# Binder design notes: ArnR1-like winged helix-turn-helix protein

The target is an ArnR1-like winged helix-turn-helix domain-containing protein from a Desulfurococcaceae archaeon; the sequence shown may be one domain of it.

Target sequence: MMKRCIHDVVYDILLSITNAGRPLKSRVCLASNLPLDRCERLLKVMEEYGLIYSRIIEGRRVYVLTERGYQYMGIYESLRDIFPLHYKPT

Starting binder, the first template: NERNSPEAQAELAALIERAKPALAKLERQLAVMKKKREARGKEQSDREAEGYRVALFLQRAIRRHKLGLIDNAKGTAKFLKKVFRNYDALQ

Predicted structure:
């Protein structure tokens, strides 16, 4: 049984943002199954590389996917469909 | 079985053929929206975000159908009909 690699965690975060009506940091990080401090560091890196950006709405930080974020999801899904590994996130 | 009946498979195939030009059009529309937004120095809009989301769903369905990975034609057709309602709202 394989552990999640970094790309699996990034995908889980992007999927959470795509599926949420209001993707707050707390909700996104809960979906990541990472400790909060690690999730916050990863979100900063994802923002730096242009996969997401954040806005402040009613005093709360909300995440939004960029074009690159959706491209990332498409590439990830394409790889998974071609070579379906048994990875089972909870 | 009804999930993969000839009728369900035919309906799915028709929706997939409709999805191909819809995705191409949506991608062109998104490219135009991005260019205009960048020229104005504005952030990505909610309409653009919804557009990318719809594009992802169309792309996924087209790819999985081509690869023979759809194991529930009826359910996929139902989902695609919902995606097309969102696509139509963006037009």
């Amino acid at each position: 049984m394989m552990k999640r690699c970094i790309h699996d965690v990034v995908y889980d975060i992007l999927l959470s943002i795509t599926n949420a009506g209001r993707p707050l940091k707390s909700r996104v990080c809960l979906a990541s199954n990472l400790p909060l401090d690690r999730c916050e560091r990863l979100l900063k890196v994802m923002e730096e590389y242009g996969l997401i950006y954040s806005r402040i709405i009613e005093g709360r930080r909300v995440y939004v996917l960029t074009e690159r974020g959706y491209q990332y999801m498409g590439i990830y899904e394409s790889l998974r469909d071609i070579f379906p590994l048994h990875y089972k996130p909870t | 079985n009804e999930r993969n009946s000839p009728e369900a498979q035919a309906e799915l195939a028709a929706l997939i053929e409709r999805a191909k030009p819809a995705l191409a059009k949506l991608e062109r529309q998104l490219a135009v929206m991005k260019k205009k937004r960048e020229a104005r120095g504005k952030e990505q809009s909610d309409r653009e975000a919804e557009g990318y989301r719809v594009a992802l769903f169309l792309q996924r369905a087209i790819r999985r159908h081509k690869l023979g990975l759809i194991d529930n034609a009826k359910g996929t057709a139902k989902f695609l009909k919902k995606v097309f309602r969102n696509y139509d709202a963006l037009q």

Nothing here was measured: the structures are computed, and the effect of each change was inferred from how a structure prediction model scored the interface.

## The N-terminal loop and the outer face of helix 2

The first candidate carried R3E, which swapped a positive side chain for a negative one in the loop at the binder's N-terminus. In the template, R3 had no steady contact with the target. Binding strength for the R3E variant was predicted to be about level with the template's, so the template stayed as it was. E3 touched nothing either. Further along the binder, R64 stopped packing against the target's D81 and came close to the target's R80, which has the same charge. The flat result probably reflects how little position 3 has to do with the interface.

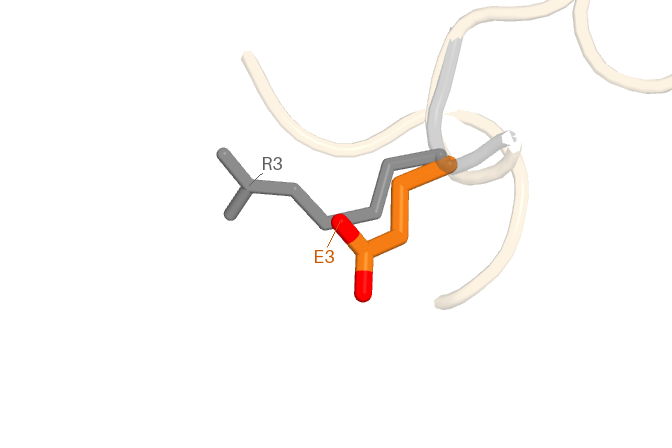
R3E, with the old side chain in gray and the new one in orange, the old binder laid onto the new pose; no target residue (blue) is close enough to be drawn. Throughout, dashed lines are the polar contacts of just the one model drawn; some don't hold up in repeat predictions, and the text doesn't count them.

The next candidate combined Q59L + R63H, both in the binder's helix 2. Q59 only grazed the target's G74. R63 did much more, packing on E77 and S78 of the target and forming salt bridges with E77 and D81. The predicted affinity of the Q59L + R63H variant, set against the template, came out far behind, and neither change was kept. The model gave no dependable placement for the new side chains, so their contacts can't be read. Histidine is a weaker partner for acids than arginine, which may have contributed, but the pair doesn't show which change did the damage.

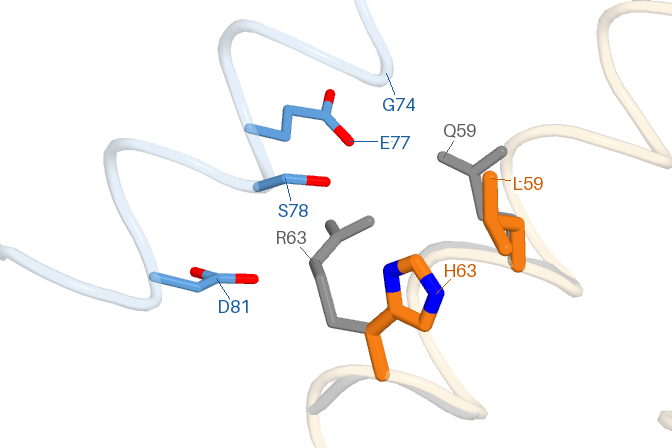
Q59L + R63H, with the variant laid onto the earlier design's pose, near target residues G74, E77, S78 and D81.

R47K + K66E came next, again in helix 2. The first change kept a positive charge and the second reversed one. Neither R47 nor K66 had a steady contact with the target. The R47K + K66E variant would probably bind the target better, by a plain margin, and it became the new template. The contacts don't explain the gain: K47 and E66 touched nothing on the target, and the one difference elsewhere was a loss, as the binder's R53 no longer packed on T18. The credit belongs to the pair, since neither change was tried alone.

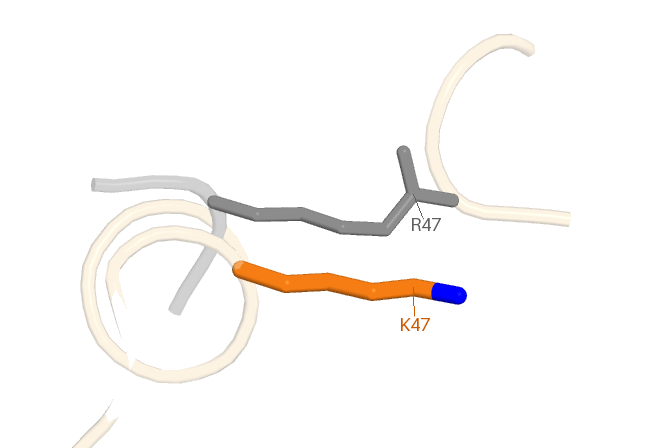
R47K, at a site where no target residue is close enough to be drawn.

R60K tested a residue in the middle of helix 2. In the template, R60 formed a salt bridge with the target's E77. For this binder, R60K was predicted to hinder binding, plainly though not drastically, and the template kept its arginine. K60 made only slight contact with E77, and the salt bridge was gone. Lysine has the same charge as arginine but a smaller charged group, so it probably paired less well with the glutamate here.

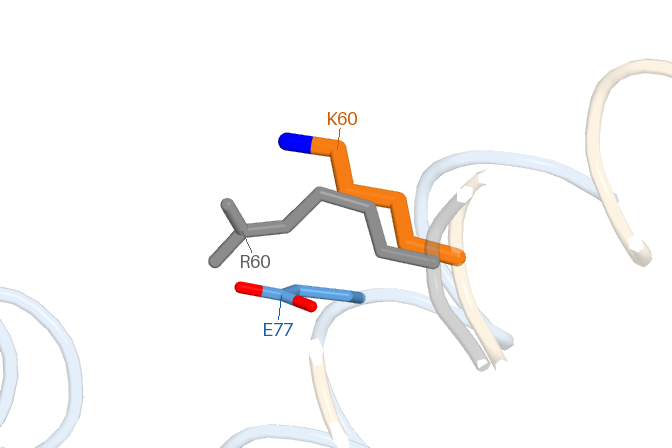
R60K, facing the target's E77.

R60E put a negative side chain at the same position, where R60 had its salt bridge with E77. Binding strength for the R60E variant was predicted to be far lower than the template's, and the change was dropped. The model didn't settle on a trustworthy position for E60, so no new contacts can be described. The likely reason is charge: a glutamate here would face a target glutamate, and the two would repel each other.

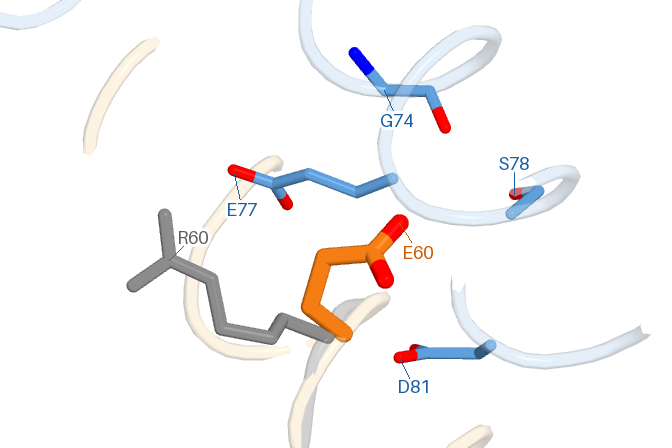
R60E, with the variant laid onto the earlier design's pose, near target residues G74, E77, S78 and D81.

R63F replaced a charged side chain with an aromatic one. In the current template, R63 packed on E77, S78 and D81 of the target, formed salt bridges with E77 and D81, and hydrogen-bonded to S78. The predicted affinity of the R63F variant, set against the template, came out far behind, so R63 remained. F63 lay against S78 and I82 instead, and the binder's K34 lost its packing on E67. Phenylalanine has no charge to offer the target's acids, which is probably what cost the most.

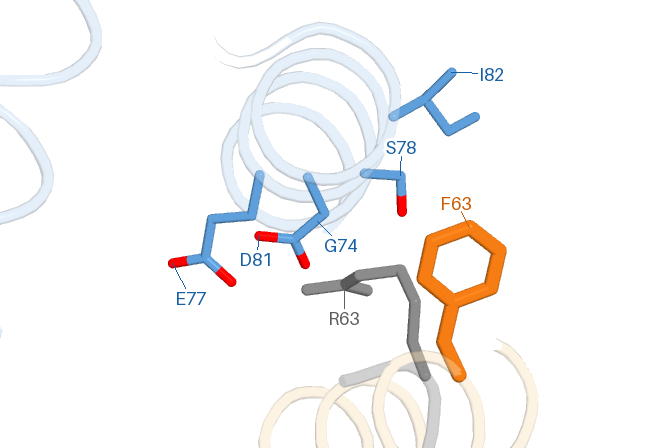
R63F, near target residues G74, E77, S78, D81 and I82.

## Along helix 2, from D46 to L67

L56I + R60L changed two helix 2 residues together. L56 packed on Y70 and M73 of the target, and R60 held its salt bridge with E77. The L56I + R60L variant would probably bind the target much worse, and the template didn't change. The binder shifted in its modelled pose. I56 reached T18 as well as Y70 and M73, while L60 packed on E77 without a salt bridge. Elsewhere on the binder, E27 gained a hydrogen bond to Y70, R53 gained one to the backbone of T18, and A55 packed on Y70; R53 lost its packing on Y70, and R63 lost its contacts with S78. Losing the charge at position 60 may well matter, but the pair can't separate that from the change at 56.

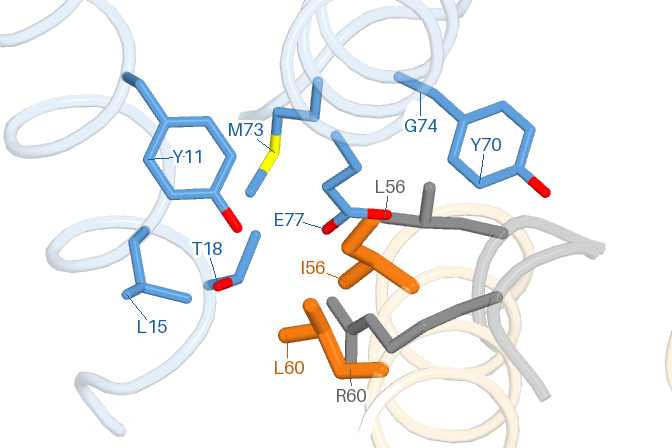
L56I + R60L, near target residues Y11, L15, T18, Y70, M73, G74 and E77.

D46N + L67A touched both ends of helix 2. D46 formed a salt bridge with the target's R55, and L67 packed on D81. For this binder, D46N + L67A was predicted to hinder binding, by a plain margin, and neither change was carried forward. N46 still hydrogen-bonded to R55, but without a charge it couldn't form the salt bridge. A67, much smaller than leucine, had no steady contact. Either loss could account for the drop, and this candidate doesn't tell them apart.

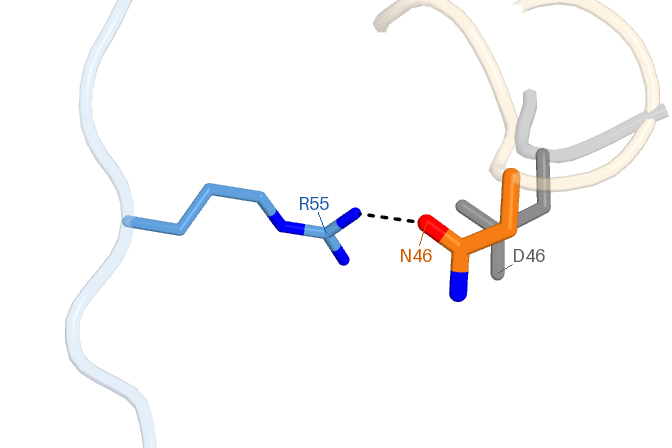
D46N, facing the target's R55.

Y52H + R64Q came next. Y52 packed on E67 and Y70 of the target, while R64 packed on D81 and formed a salt bridge with it. Binding strength for the Y52H + R64Q variant was predicted to be far below the template's, and the template stood. No reliable placement came out for H52 or Q64. Glutamine carries no charge to pair with D81, and histidine has a smaller ring than tyrosine, so both changes are plausible causes; the blame can't be divided between them.

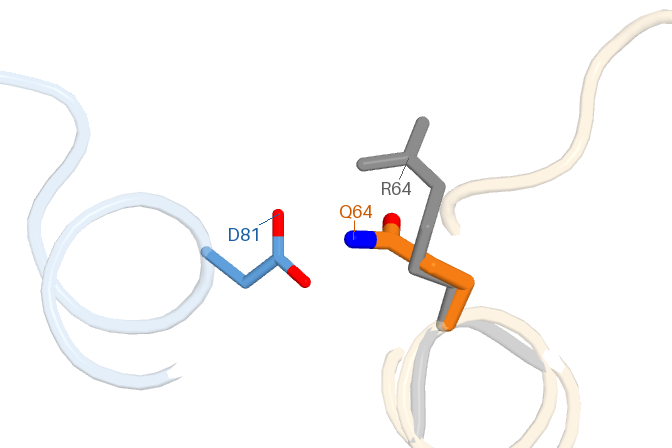
R64Q, with the variant laid onto the earlier design's pose, facing the target's D81.

R63K returned to position 63 with a change that kept the positive charge. R63 still had its packing on E77, S78 and D81, its salt bridges with E77 and D81, and its hydrogen bond to S78. The predicted affinity of the R63K variant, set against the template, came out far behind, and the arginine stayed. K63 had no pose that could be relied on. Positive charge alone was apparently not enough at this site; arginine's larger charged group, which can form more hydrogen bonds, may be what the neighboring acids and S78 call for.

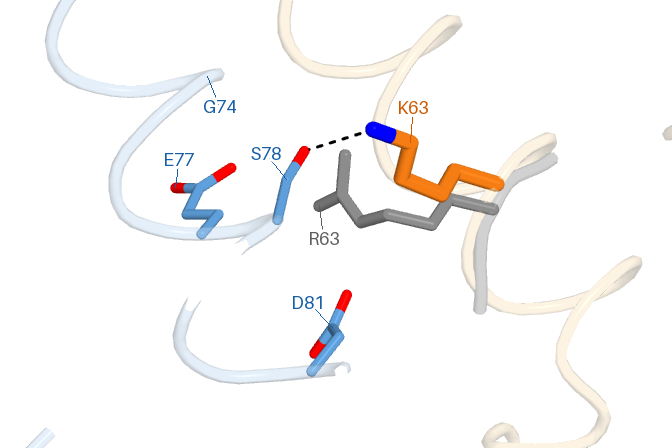
R63K, near target residues G74, E77, S78 and D81.

L67N changed the leucine near the end of helix 2 by itself. L67 packed on the target's D81. The L67N variant would probably bind the target less well, by a plain margin, so the leucine was kept. N67 had no steady contact with the target. Asparagine is shorter and more polar than leucine, and the lost packing is the likeliest reason for the drop.

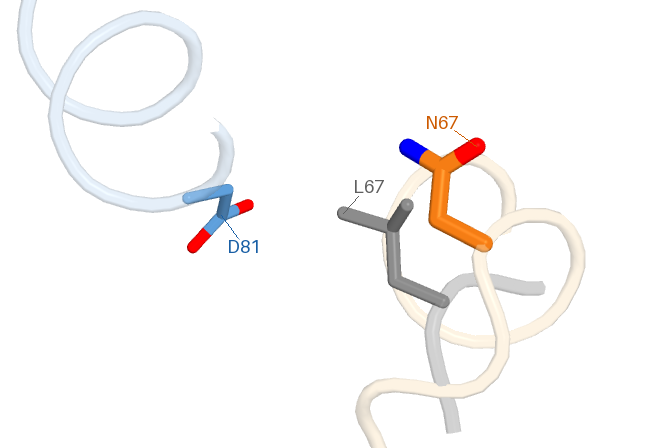
L67N, facing the target's D81.

R63N placed a short, neutral, polar side chain at position 63, where R63 had its packing, salt bridges and hydrogen bond. For this binder, R63N was predicted to hinder binding severely, and the template was left alone. N63 made only faint contact with S78. Asparagine can hydrogen-bond, but it has neither arginine's charge nor its length, so the ties to E77 and D81 were probably the main loss.

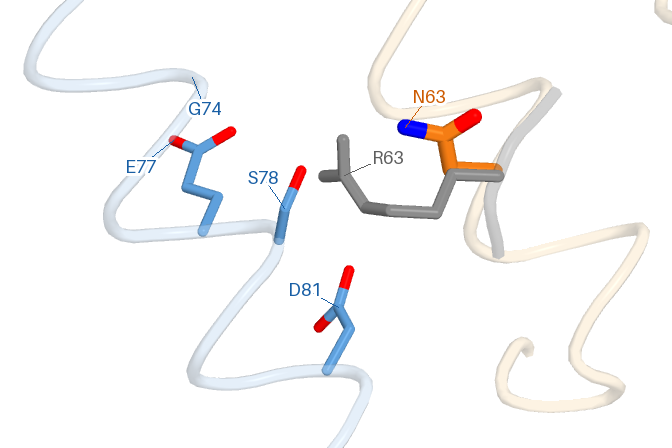
R63N, near target residues G74, E77, S78 and D81.

## Position 56 and the start of helix 2

L56F changed one hydrophobic side chain for a larger, aromatic one. L56 packed on Y70 and M73 of the target. Binding strength for the L56F variant was predicted to be higher than the template's, by a plain margin, and F56 was carried forward in the new template. F56 packed on E77 as well as Y70 and M73. Elsewhere on the binder, Q44 gained a hydrogen bond to Y53, R53 gained one to the backbone of T18, and F57 packed on T18, while R63 lost its packing on E77 and its hydrogen bond to S78. The broader ring probably covered more of the target's surface.

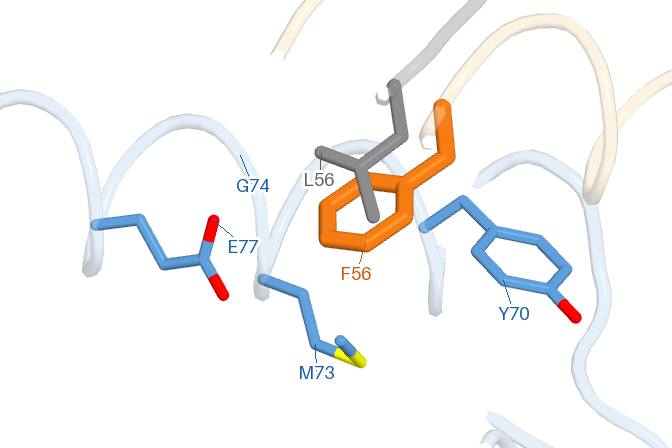
L56F, near target residues Y70, M73, G74 and E77.

F56A cut the side chain at the same position down to a methyl group. In the template, F56 packed on Y70, M73 and E77. The predicted affinity of the F56A variant, set against the template, came out far behind, and the phenylalanine stayed. A56 still touched Y70 and M73 but no longer E77. E27 gained a hydrogen bond to Y70, Y52 packed on T66 and A55 packed on Y70, but R53 lost its packing on Y70, R60 its salt bridge with E77, and R63 its packing on S78. The small side chain probably left the site poorly filled.

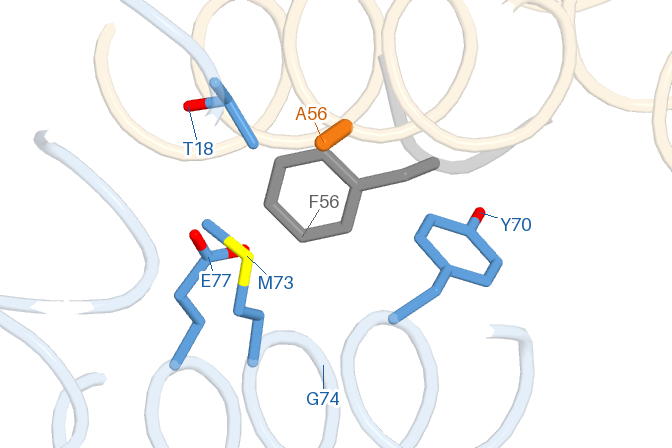
F56A, near target residues T18, Y70, M73, G74 and E77.

F56I put a branched, non-aromatic side chain in place of F56 and its packing on Y70, M73 and E77. The F56I variant would probably bind the target worse, by a plain margin, and the template kept F56. I56 held on to Y70 and M73 but lost E77. E27 gained a hydrogen bond to Y70, and Y52 packed on T66. Q44 now bonded to Y53 through its backbone, in place of its earlier hydrogen bond, while R53 lost its packing on Y70 and F57 its packing on T18. Isoleucine is smaller than phenylalanine, so it probably covered less here.

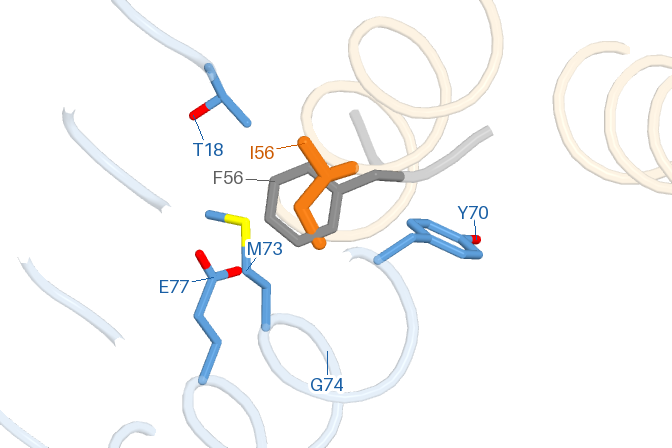
F56I, near target residues T18, Y70, M73, G74 and E77.

S45F + A49M added bulk around the start of helix 2. S45, in the loop before the helix, brushed against the target's Y53, and A49 made light contact with Y53, V64 and Y70. For this binder, S45F + A49M was predicted to hinder binding severely, and neither change was kept. F45 packed on Y53 and M49 on T66. R37 gained a salt bridge with E67 and Y52 a hydrogen bond to it, but K42 came near R55, which has the same charge. Q44 lost its hydrogen bond to Y53, its packing there and its hydrogen bond to the backbone of L65. The added bulk probably pushed Q44 out of place, though the two changes weren't separated.

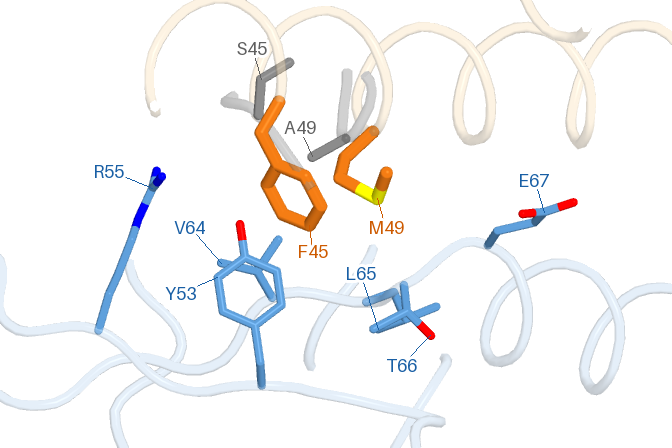
S45F + A49M, near target residues Y53, R55, V64, L65, T66 and E67.

The best design overall was the last template, the starting binder with R47K + K66E + L56F. It was predicted to bind far better than the start.

Final binder: NERNSPEAQAELAALIERAKPALAKLERQLAVMKKKREARGKEQSDKEAEGYRVAFFLQRAIRRHELGLIDNAKGTAKFLKKVFRNYDALQ

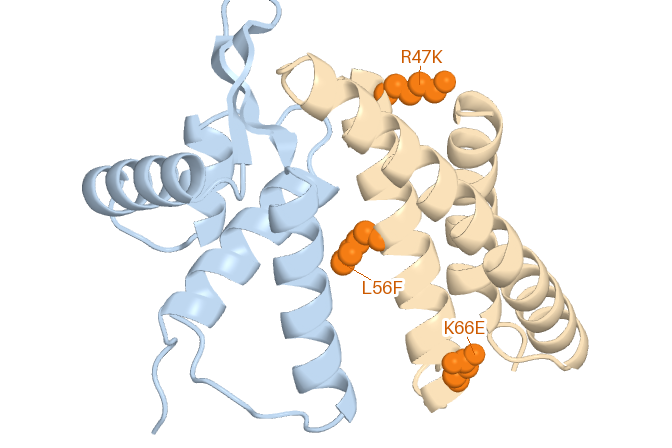
The whole final complex, with the target in pale blue, the binder in pale orange and the side chains that differ from the start as orange spheres.

## What this target wants from a binder

The predictions favor a helix that sets positive side chains against the target's acids, E77 and D81. Arginine is the choice at 60 and 63: lysine and glutamate both did worse at 60, and lysine, phenylalanine and asparagine all did far worse at 63. R64 makes similar contacts, but it was changed only alongside Y52, so the case for each of those two is weaker.

Beside the acids, Y70 and M73 favor a large aromatic side chain at position 56. Phenylalanine was predicted to beat leucine, isoleucine and alanine there, with alanine far behind.

At the start of the helix, D46 pairs with R55, and Q44 bonds with Y53 and the backbone of L65. Keeping both looks sensible, though D46 was tested only in a pair and Q44 never directly. Large side chains at 45 and 49 are best avoided together; which one does the harm is unknown. Leucine is favored over asparagine at 67, even though it has no listed contact in the final model.

Away from the contacts, position 3 tolerated a reversed charge, and R47K + K66E helped for reasons the modelled contacts don't show.